Designing a nanobody against a Roadblock/LC7 domain protein

The surface this nanobody covers combines a strand, where glutamates alternate with hydrophobic residues, and a neighbouring helical patch. It belongs to a Roadblock/LC7 domain-containing protein from unclassified Oscillospiraceae. Every structure and binding outcome here is computed, and none is measured.

Target: MSIRQFIEENNIAVFVRADLKTCEFEITEGSARLSSRDLLEQLILNGSVEGLKNSIKDQLMPRIWMQGRTKCFVCQPDENCLVALFLDSDLDLKELYLYAKRLDSLLAKVM

Starting nanobody: QVQLQESGGGLVQAGGSLRLSCAASGNIDSLRSMGWYRQAPGKEREFVAAINWDGNTLYADSVKGRFTISRDNAKNTVYLQMNSLKPEDTAVYYCASLSTLYWGQGTQVTVSS

The predicted pose of the binder on its target:
Amino acid sequence: MSIRQFIEENNIAVFVRADLKTCEFEITEGSARLSSRDLLEQLILNGSVEGLKNSIKDQLMPRIWMQGRTKCFVCQPDENCLVALFLDSDLDLKELYLYAKRLDSLLAKVM
Amino acid sequence: QVQLQESGGGLVQAGGSLRLSCAASGNIDSLRSMGWYRQAPGKEREFVAAINWDGNTLYADSVKGRFTISRDNAKNTVYLQMNSLKPEDTAVYYCASLSTLYWGQGTQVTVSS
């Protein structure tokens, strides 16, 4: 399964790759829409790779951020890469966490 | 170390167009994405547009359909074509890597009504 297929099959609106060695972001926009761009702006567009790395320090993975319907799952598919997945979801907290863990597992196979 | 240099700013009437350029030099092999941010007086800096090496783009909602980001890899230059300019587009425009590790000095864009 390709990254593009992963994005579209899981309705990911924005897929962000953060390279921990170069401290660079790469952004891929999917077909799905976000109800709010505030998380994307705060964490990525007005943030930094170092800031994103610090946000997950000593945290259970994947790390979940929420603002209304908009969610961001921060995953670490390998030691030198973080991936932030931005999507809308109406799942309750328990189901949302299980969903995020499933996406994290799939991402490790695709990356 | 990377150096970014903007050009193309100026004064333009509402409805007009400008094209900004950002030339990158130095150890540019590590640059994977480049973009534009802007800051109006009394406001926080905001994202405008970004382009990856592979050509994928992202735009702020406020500029979609009016601005186009592009790149010329042979010249290590990124462009921002700004059409249908509005007074609210008035700002200092900064070229930057999306990681915000590297910034240009800024170029003033002023849109008069």
């Amino acid at each position: 399964m390709s990254i593009r297929q992963f994005i579209e099959e899981n309705n990911i609106a924005v897929f962000v790759r953060a390279d921990l060695k170069t401290c660079e972001f790469e952004i891929t926009e999917g077909s799905a829409r976000l109800s709010s761009r505030d998380l994307l702006e705060q964490l990525i567009l007005n943030g930094s790779v170092e800031g994103l790395k610090n946000s997950i320090k000593d945290q259970l993975m994947p790390r979940i951020w929420m603002q209304g319907r908009t969610k961001c799952f921060v995953c670490q598919p390998d030691e030198n890469c973080l991936v932030a997945l931005f999507l809308d979801s109406d799942l309750d907290l328990k189901e949302l966490y299980l969903y995020a863990k499933r996406l994290d597992s799939l991402l490790a196979k695709v990356m | 170390q990377v150096q970014l240099q903007e050009s193309g700013g100026g004064l333009v009437q509402a409805g007009g167009s400008l094209r900004l350029s950002c030339a990158a030099s130095g150890n540019i092999d590590s640059l994977r994405s480049m973009g534009w941010y802007r800051q109006a007086p009394g406001k926080e800096r905001e994202f405008v547009a970004a382009i990856n090496w592979d050509g994928n783009t992202l735009y702020a909602d406020s500029v979609k359909g009016r601005f186009t980001i592009s790149r010329d890899n042979a010249k290590n230059t990124v462009y921002l074509q700004m059409n249908s300019l509005k007074p609210e587009d008035t700002a200092v425009y900064y070229c930057a890597s999306l990681s915000t590790l590297y910034w240009g000095q800024g170029t003033q864009v002023t849109v008069s009504s």

Numbering is sequential along each chain, not an antibody scheme. At the start, the nanobody's CDR loops lie along target residues Cys23 to Glu29, while its framework residues Tyr37 and Phe47 meet the target's Leu45. Each mutant alters the nanobody and is compared with the baseline, the best design so far.

1. What does Arg32→Lys/Trp53→Arg/Leu101→Arg do? Result: Predicted affinity increases greatly, and this becomes the baseline. In CDR2, Trp53 had no stable partner, whereas Arg53 forms a salt bridge with target Glu26, replacing the one from CDR1's Arg32. Lys32 lies along target Glu24, Phe25 and Glu26, and CDR3's Arg101 hydrogen-bonds to the target's Thr22 backbone, which leucine only grazed. Added positive charge plausibly suits this acidic strand, though no single mutation can take the credit.

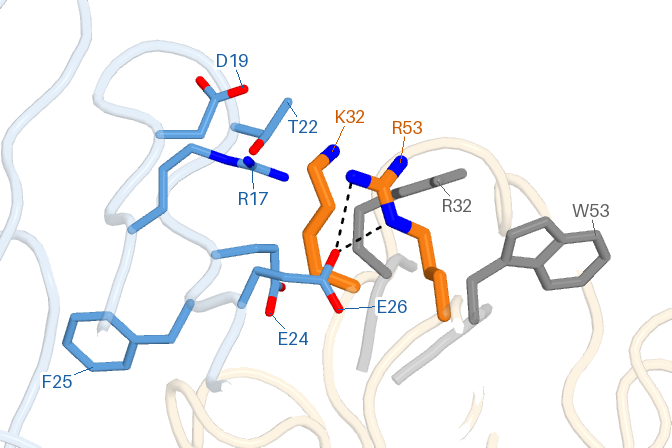
Arg32→Lys/Trp53→Arg near target Glu24, Phe25 and Glu26, with old side chains gray, new ones orange and target residues blue. Only one of the repeated predictions is pictured each time, with dashes for its possible hydrogen bonds; some don't hold up in repeat predictions, and the text doesn't count them.

2. How does Ala50→Val/Leu98→Phe fare? Result: It is predicted to weaken binding sharply. Val50 in CDR2 presses closer to target Ile27, and Phe98 in CDR3 adds target Ile44 to leucine's hydrophobic partners. But the backbone-to-backbone hydrogen bond between nanobody Ser33 and target Phe25 disappears, suggesting that the extra bulk displaces CDR1.

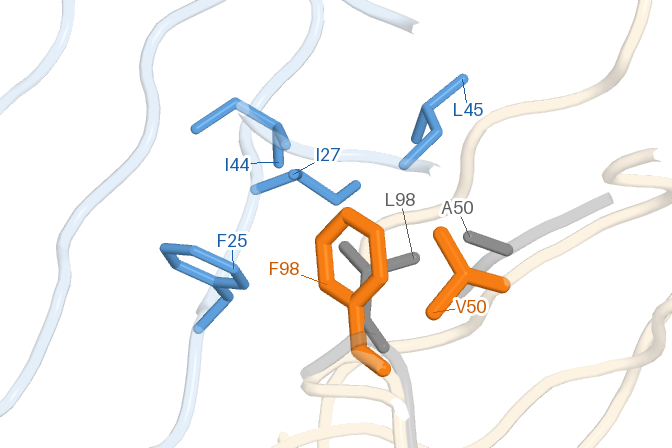
Ala50→Val/Leu98→Phe beside target Phe25, Ile27, Ile44 and Leu45.

3. What about Leu31→Ser/Thr100→Val? Result: The pair is expected to hurt badly, and the nanobody cannot be placed reliably. Leu31 in CDR1 only brushed target Glu24, as Thr100 in CDR3 did target Leu45 and Gly47. Such faint contacts do not explain the loss.

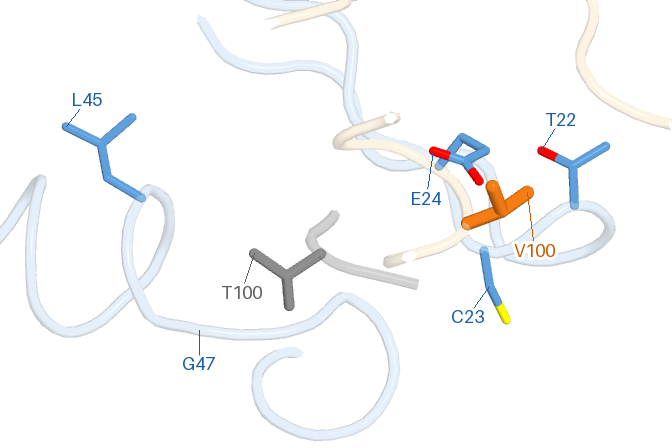
Thr100→Val overlaid on the baseline pose, near target Leu45 and Gly47.

4. What follows from Tyr59→Asp/Leu98→Tyr/Ser99→Ile? Result: Predicted affinity decreases steeply, with no trustworthy binding mode. In CDR2, Tyr59's backbone bonded to target Arg37. In CDR3, Leu98 sat against target Phe25, Ile27 and Leu45, and Ser99 hydrogen-bonded to target Glu24. Isoleucine lacks serine's hydroxyl, and tyrosine may crowd the hydrophobic patch.

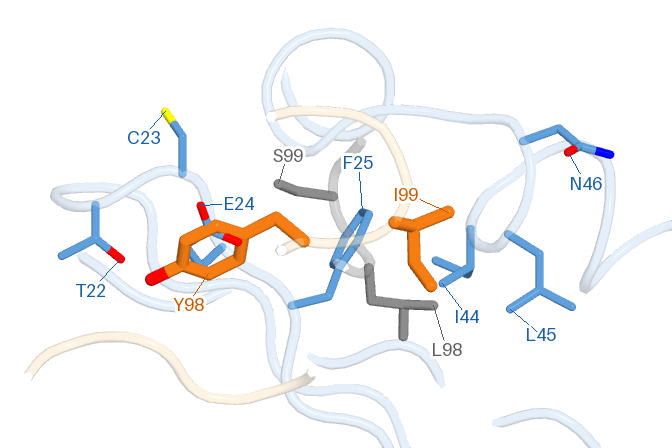
Leu98→Tyr/Ser99→Ile overlaid on the baseline pose, near target Glu24, Phe25 and Leu45.

5. How does Arg53→Ser/Ser97→Trp/Tyr102→Glu compare? Result: It is predicted to be very harmful, leaving the docking uncertain. It removes Arg53's salt bridge to target Glu26 and the hydroxyl through which CDR3's Ser97 bonded to target Glu24. Glu102 may also repel that glutamate, which tyrosine skimmed.

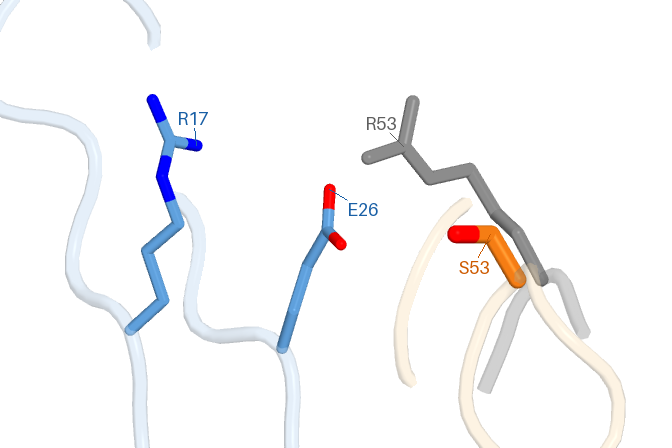
Arg53→Ser with target Arg17 and Glu26.

6. What happens with Lys32→Tyr/Asn52→Arg? Result: Binding is predicted to weaken greatly, and no convincing complex emerges. Asn52 in CDR2 lay against target Glu26 and hydrogen-bonded to target Thr28 and the Ile27 backbone. Arginine may be too long for that spot despite its charge, while Tyr32 gives up a positive group beside the glutamates.

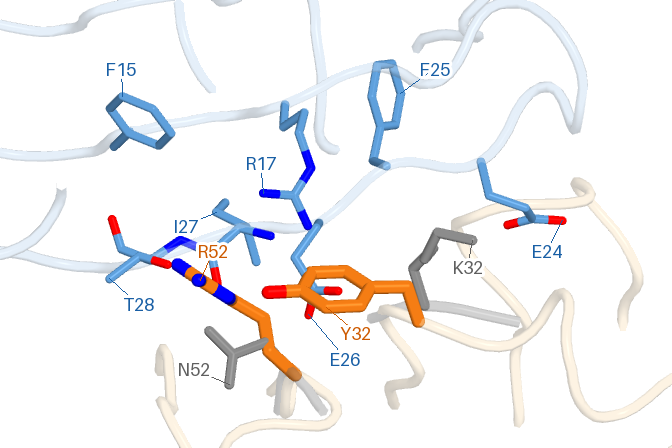
Lys32→Tyr/Asn52→Arg overlaid on the baseline pose, along target Glu24 to Thr28.

7. And Arg53→Asn/Tyr59→Thr/Leu98→Met? Result: A large decrease in affinity is predicted, without a dependable pose. Asparagine cannot form a salt bridge with target Glu26, and flexible methionine may fit target Phe25 and Ile27 less snugly than leucine. Tyr59 bonded through its backbone, so threonine's effect is unclear.

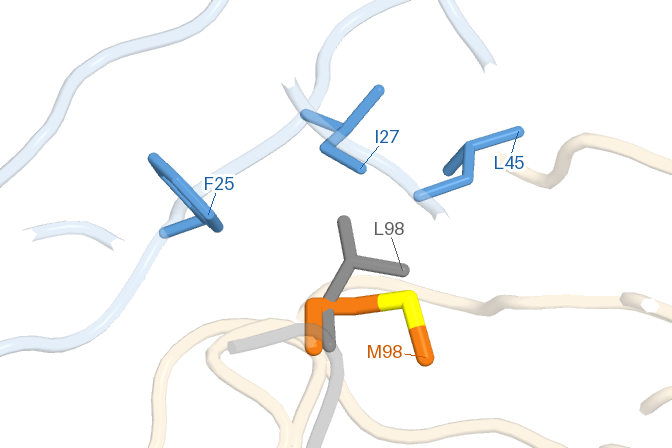
Leu98→Met beside target Phe25, Ile27 and Leu45.

8. What is the effect of Ser33→Leu/Asn56→Glu/Leu58→Ile? Result: These are expected to hurt severely, and the binding geometry is unresolved. Ser33 hydrogen-bonded to the target backbone at Phe25 and Ile27, where leucine may not fit. In CDR2, Asn56 bonded to the backbone of target Glu29, which a glutamate could repel, and Ile58 reshapes a contact with target Ile27 and Glu29.

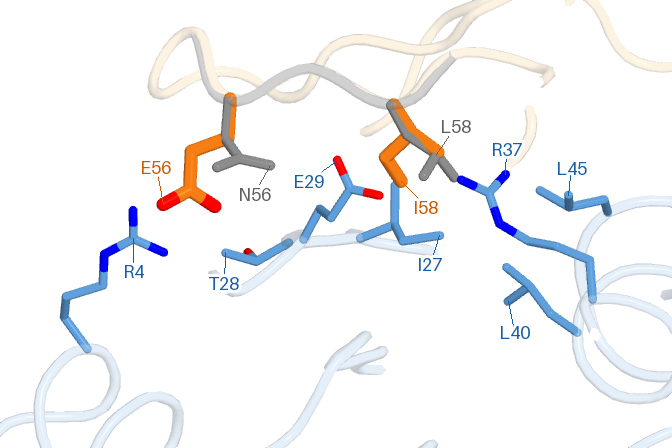
Asn56→Glu/Leu58→Ile overlaid on the baseline pose, near target Ile27, Thr28 and Glu29.

9. Where does Ile28→Thr/Thr57→Pro lead? Result: The pair is predicted to be helpful and joins the baseline. Nanobody position 28, in CDR1, has no lasting target contact either way, and position 57 still only grazes target Glu29. Contacts do not explain the gain, though proline might stiffen CDR2.

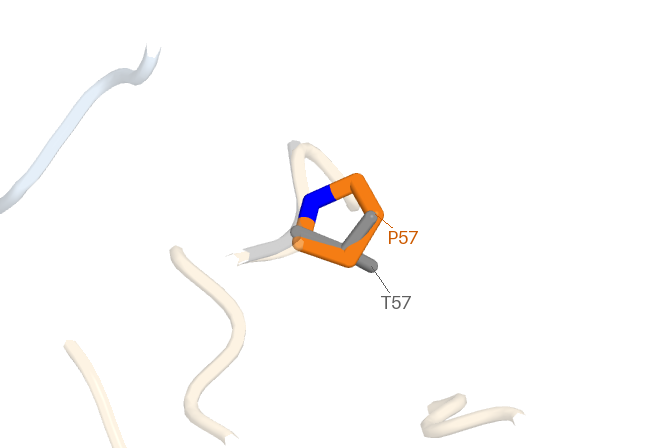
Thr57→Pro, with no target residue close enough to draw.

10. What does Asn52→Asp/Ser99→Arg/Thr100→Pro do? Result: It is predicted to weaken binding drastically, with no settled placement. Asp52 brings negative charge beside target Glu26 and loses asparagine's side-chain hydrogen-bond donor. Arg99 may be too large for serine's place at target Glu24, and Pro100 could distort CDR3.

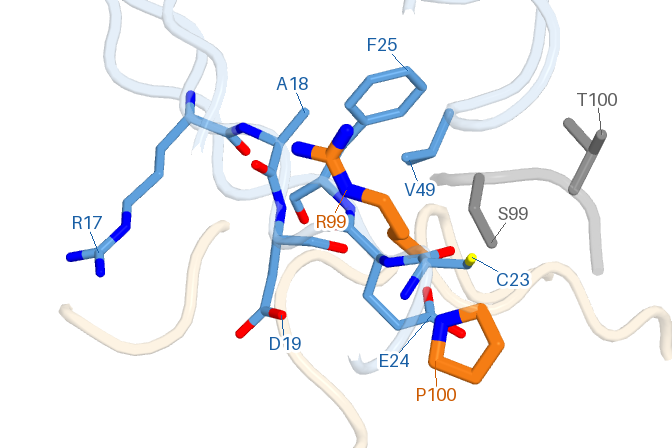
Ser99→Arg/Thr100→Pro overlaid on the baseline pose, near target Cys23, Glu24 and Phe25.

11. How does Leu58→Phe/Thr100→Arg fare? Result: Predicted affinity increases, and both mutations carry forward. Phe58 keeps leucine's contacts with target Ile27 and Glu29, and trades Leu45 for Arg37 and Leu40. Arg100 hydrogen-bonds to the target backbone at Asn46 and Gly47, where threonine made little contact, and nanobody Asp61 regains a salt bridge with target Arg37. Longer reach toward the helical patch may explain the shared gain.

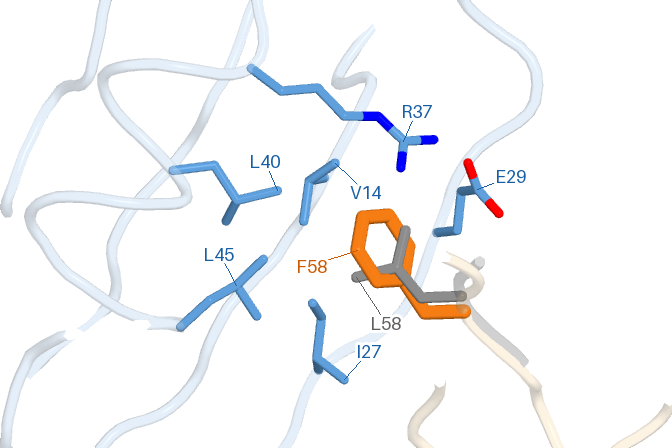
Leu58→Phe among target Ile27, Glu29, Arg37 and Leu40.

12. What about Asn56→Ile/Leu98→Phe? Result: This is expected to hurt a great deal. Ile56 still touches target Thr28 but loses the hydrogen bond to the Glu29 backbone. Phe98 adds target Ile44 and Leu45, while nanobody Arg101 loses a salt bridge it has by now formed with target Glu24. Extra hydrophobic contact apparently fails to replace these polar links.

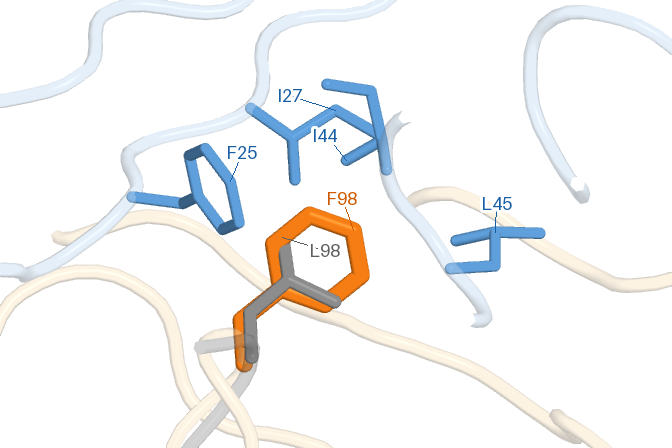
Leu98→Phe beside target Phe25, Ile27, Ile44 and Leu45.

13. What follows from Ser33→Asn/Leu98→Tyr? Result: The combination is predicted to be highly harmful, and no reliable arrangement is found. Both side chains grow where the originals sat close to target Phe25 and Ile27, so crowding is a reasonable guess.

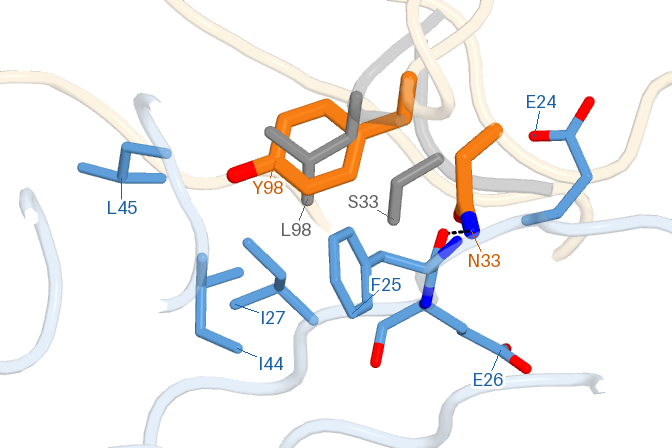
Ser33→Asn/Leu98→Tyr near target Phe25, Glu26 and Ile27.

14. How does Lys32→Arg/Arg101→Gln compare? Result: It is predicted to be harmless but no better, so the baseline stays. Arg32 touches target Glu26 but no longer Glu24. Gln101 replaces the salt bridge to target Glu24 with a hydrogen bond, and bonds to the Thr22 and Cys23 backbone. Nanobody Arg53 loses its bridge to target Glu26 but also moves clear of the like-charged Arg17. These changes may cancel out.

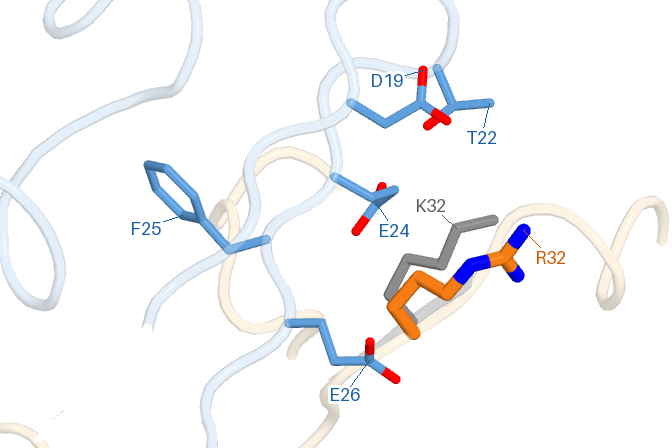
Lys32→Arg near target Glu24, Phe25 and Glu26.

15. What happens with Ser33→Gln/Pro57→Asp? Result: Predicted affinity decreases sharply. Gln33 still bonds to the target's Ile27 backbone, but the backbone pairing with Phe25 is lost, as is nanobody Asn52's bond to Ile27. The longer side chain may pry the loops away. Asp57 only brushes target Glu29, but adds like charge nearby.

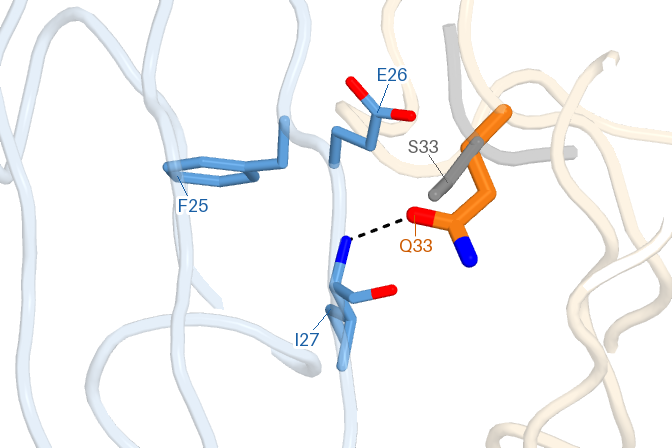
Ser33→Gln against target Phe25, Glu26 and Ile27.

16. And Asn52→Val/Tyr59→Trp/Ser99→Gly? Result: Binding is predicted to become far weaker. Val52 touches target Ile27 without asparagine's hydrogen bonds, Trp59 loses target Arg37, and Gly99 loses target Glu24. Nanobody Phe47 gains contacts with target Glu41 and Asn46 while Ser33's backbone pairing breaks, suggesting a shifted pose.

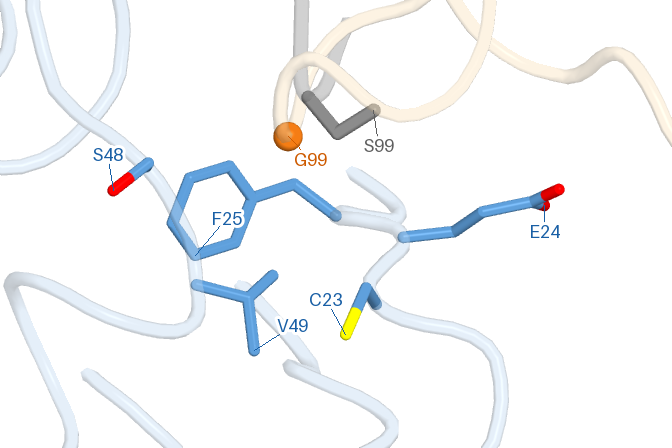
Ser99→Gly near target Cys23, Glu24 and Phe25.

17. What is the effect of Ser99→Ala/Arg100→Leu? Result: The pair is expected to hurt, though less dramatically. Ala99 and Leu100 stay against the target but lose the hydrogen bonds to its Glu24 and its Asn46 and Gly47 backbone. Nanobody Ser97 picks up a bond to Glu24, while Arg101's salt bridge goes. Contact alone seems a poor substitute here.

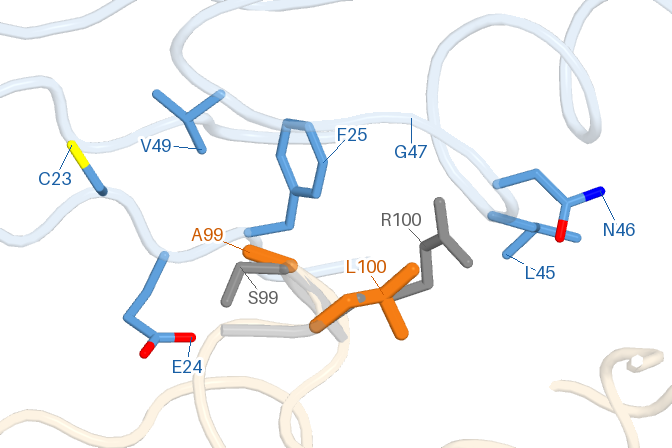
Ser99→Ala/Arg100→Leu near target Glu24, Asn46 and Gly47.

The best design is mutant 11, carrying Ile28→Thr/Arg32→Lys/Trp53→Arg/Thr57→Pro/Leu58→Phe/Thr100→Arg/Leu101→Arg. Its modelled interface is confident, and it is predicted to bind far better than the start.

Final nanobody: QVQLQESGGGLVQAGGSLRLSCAASGNTDSLKSMGWYRQAPGKEREFVAAINRDGNPFYADSVKGRFTISRDNAKNTVYLQMNSLKPEDTAVYYCASLSRRYWGQGTQVTVSS

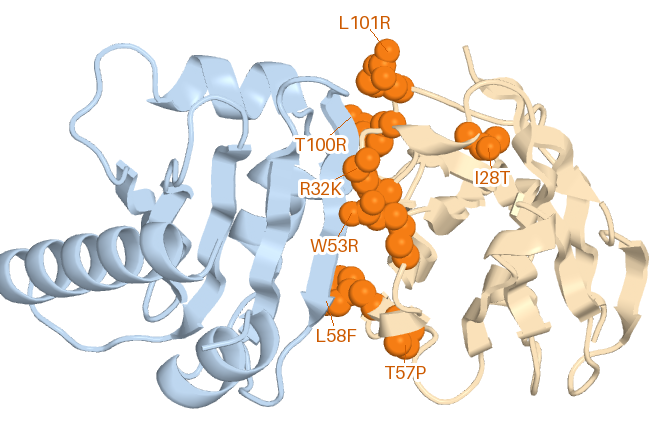
The final complex, with the target pale blue, the nanobody pale orange and side chains that differ from the start as orange spheres.

What does this target want? Along its strand, the predictions favor compact hydrogen-bonding residues: nanobody Ser33, Asn52, Asn56 and Ser99. Around its Glu24 and Glu26 they favor long polar side chains at nanobody positions 32, 53 and 101, positively charged in the best design, although mutant 14 suggests the salt bridges are negotiable.

Against the target's hydrophobic residues, the predictions favor nanobody Leu98 at Phe25 and Ile27, Phe58 reaching Leu40, and Tyr37 and Phe47 at Leu45. At the edges, nanobody Arg100 bonds to the target backbone at Asn46 and Gly47, and Tyr59 and Asp61 hold the target's Arg37.

The predictions argue against enlarging nanobody Ser33, replacing Leu98 with an aromatic or methionine, adding acidic residues near the target's glutamates, and trading hydrogen bonds for hydrophobic contact. Every mutation came in combination, so these are patterns across mutants rather than isolated effects.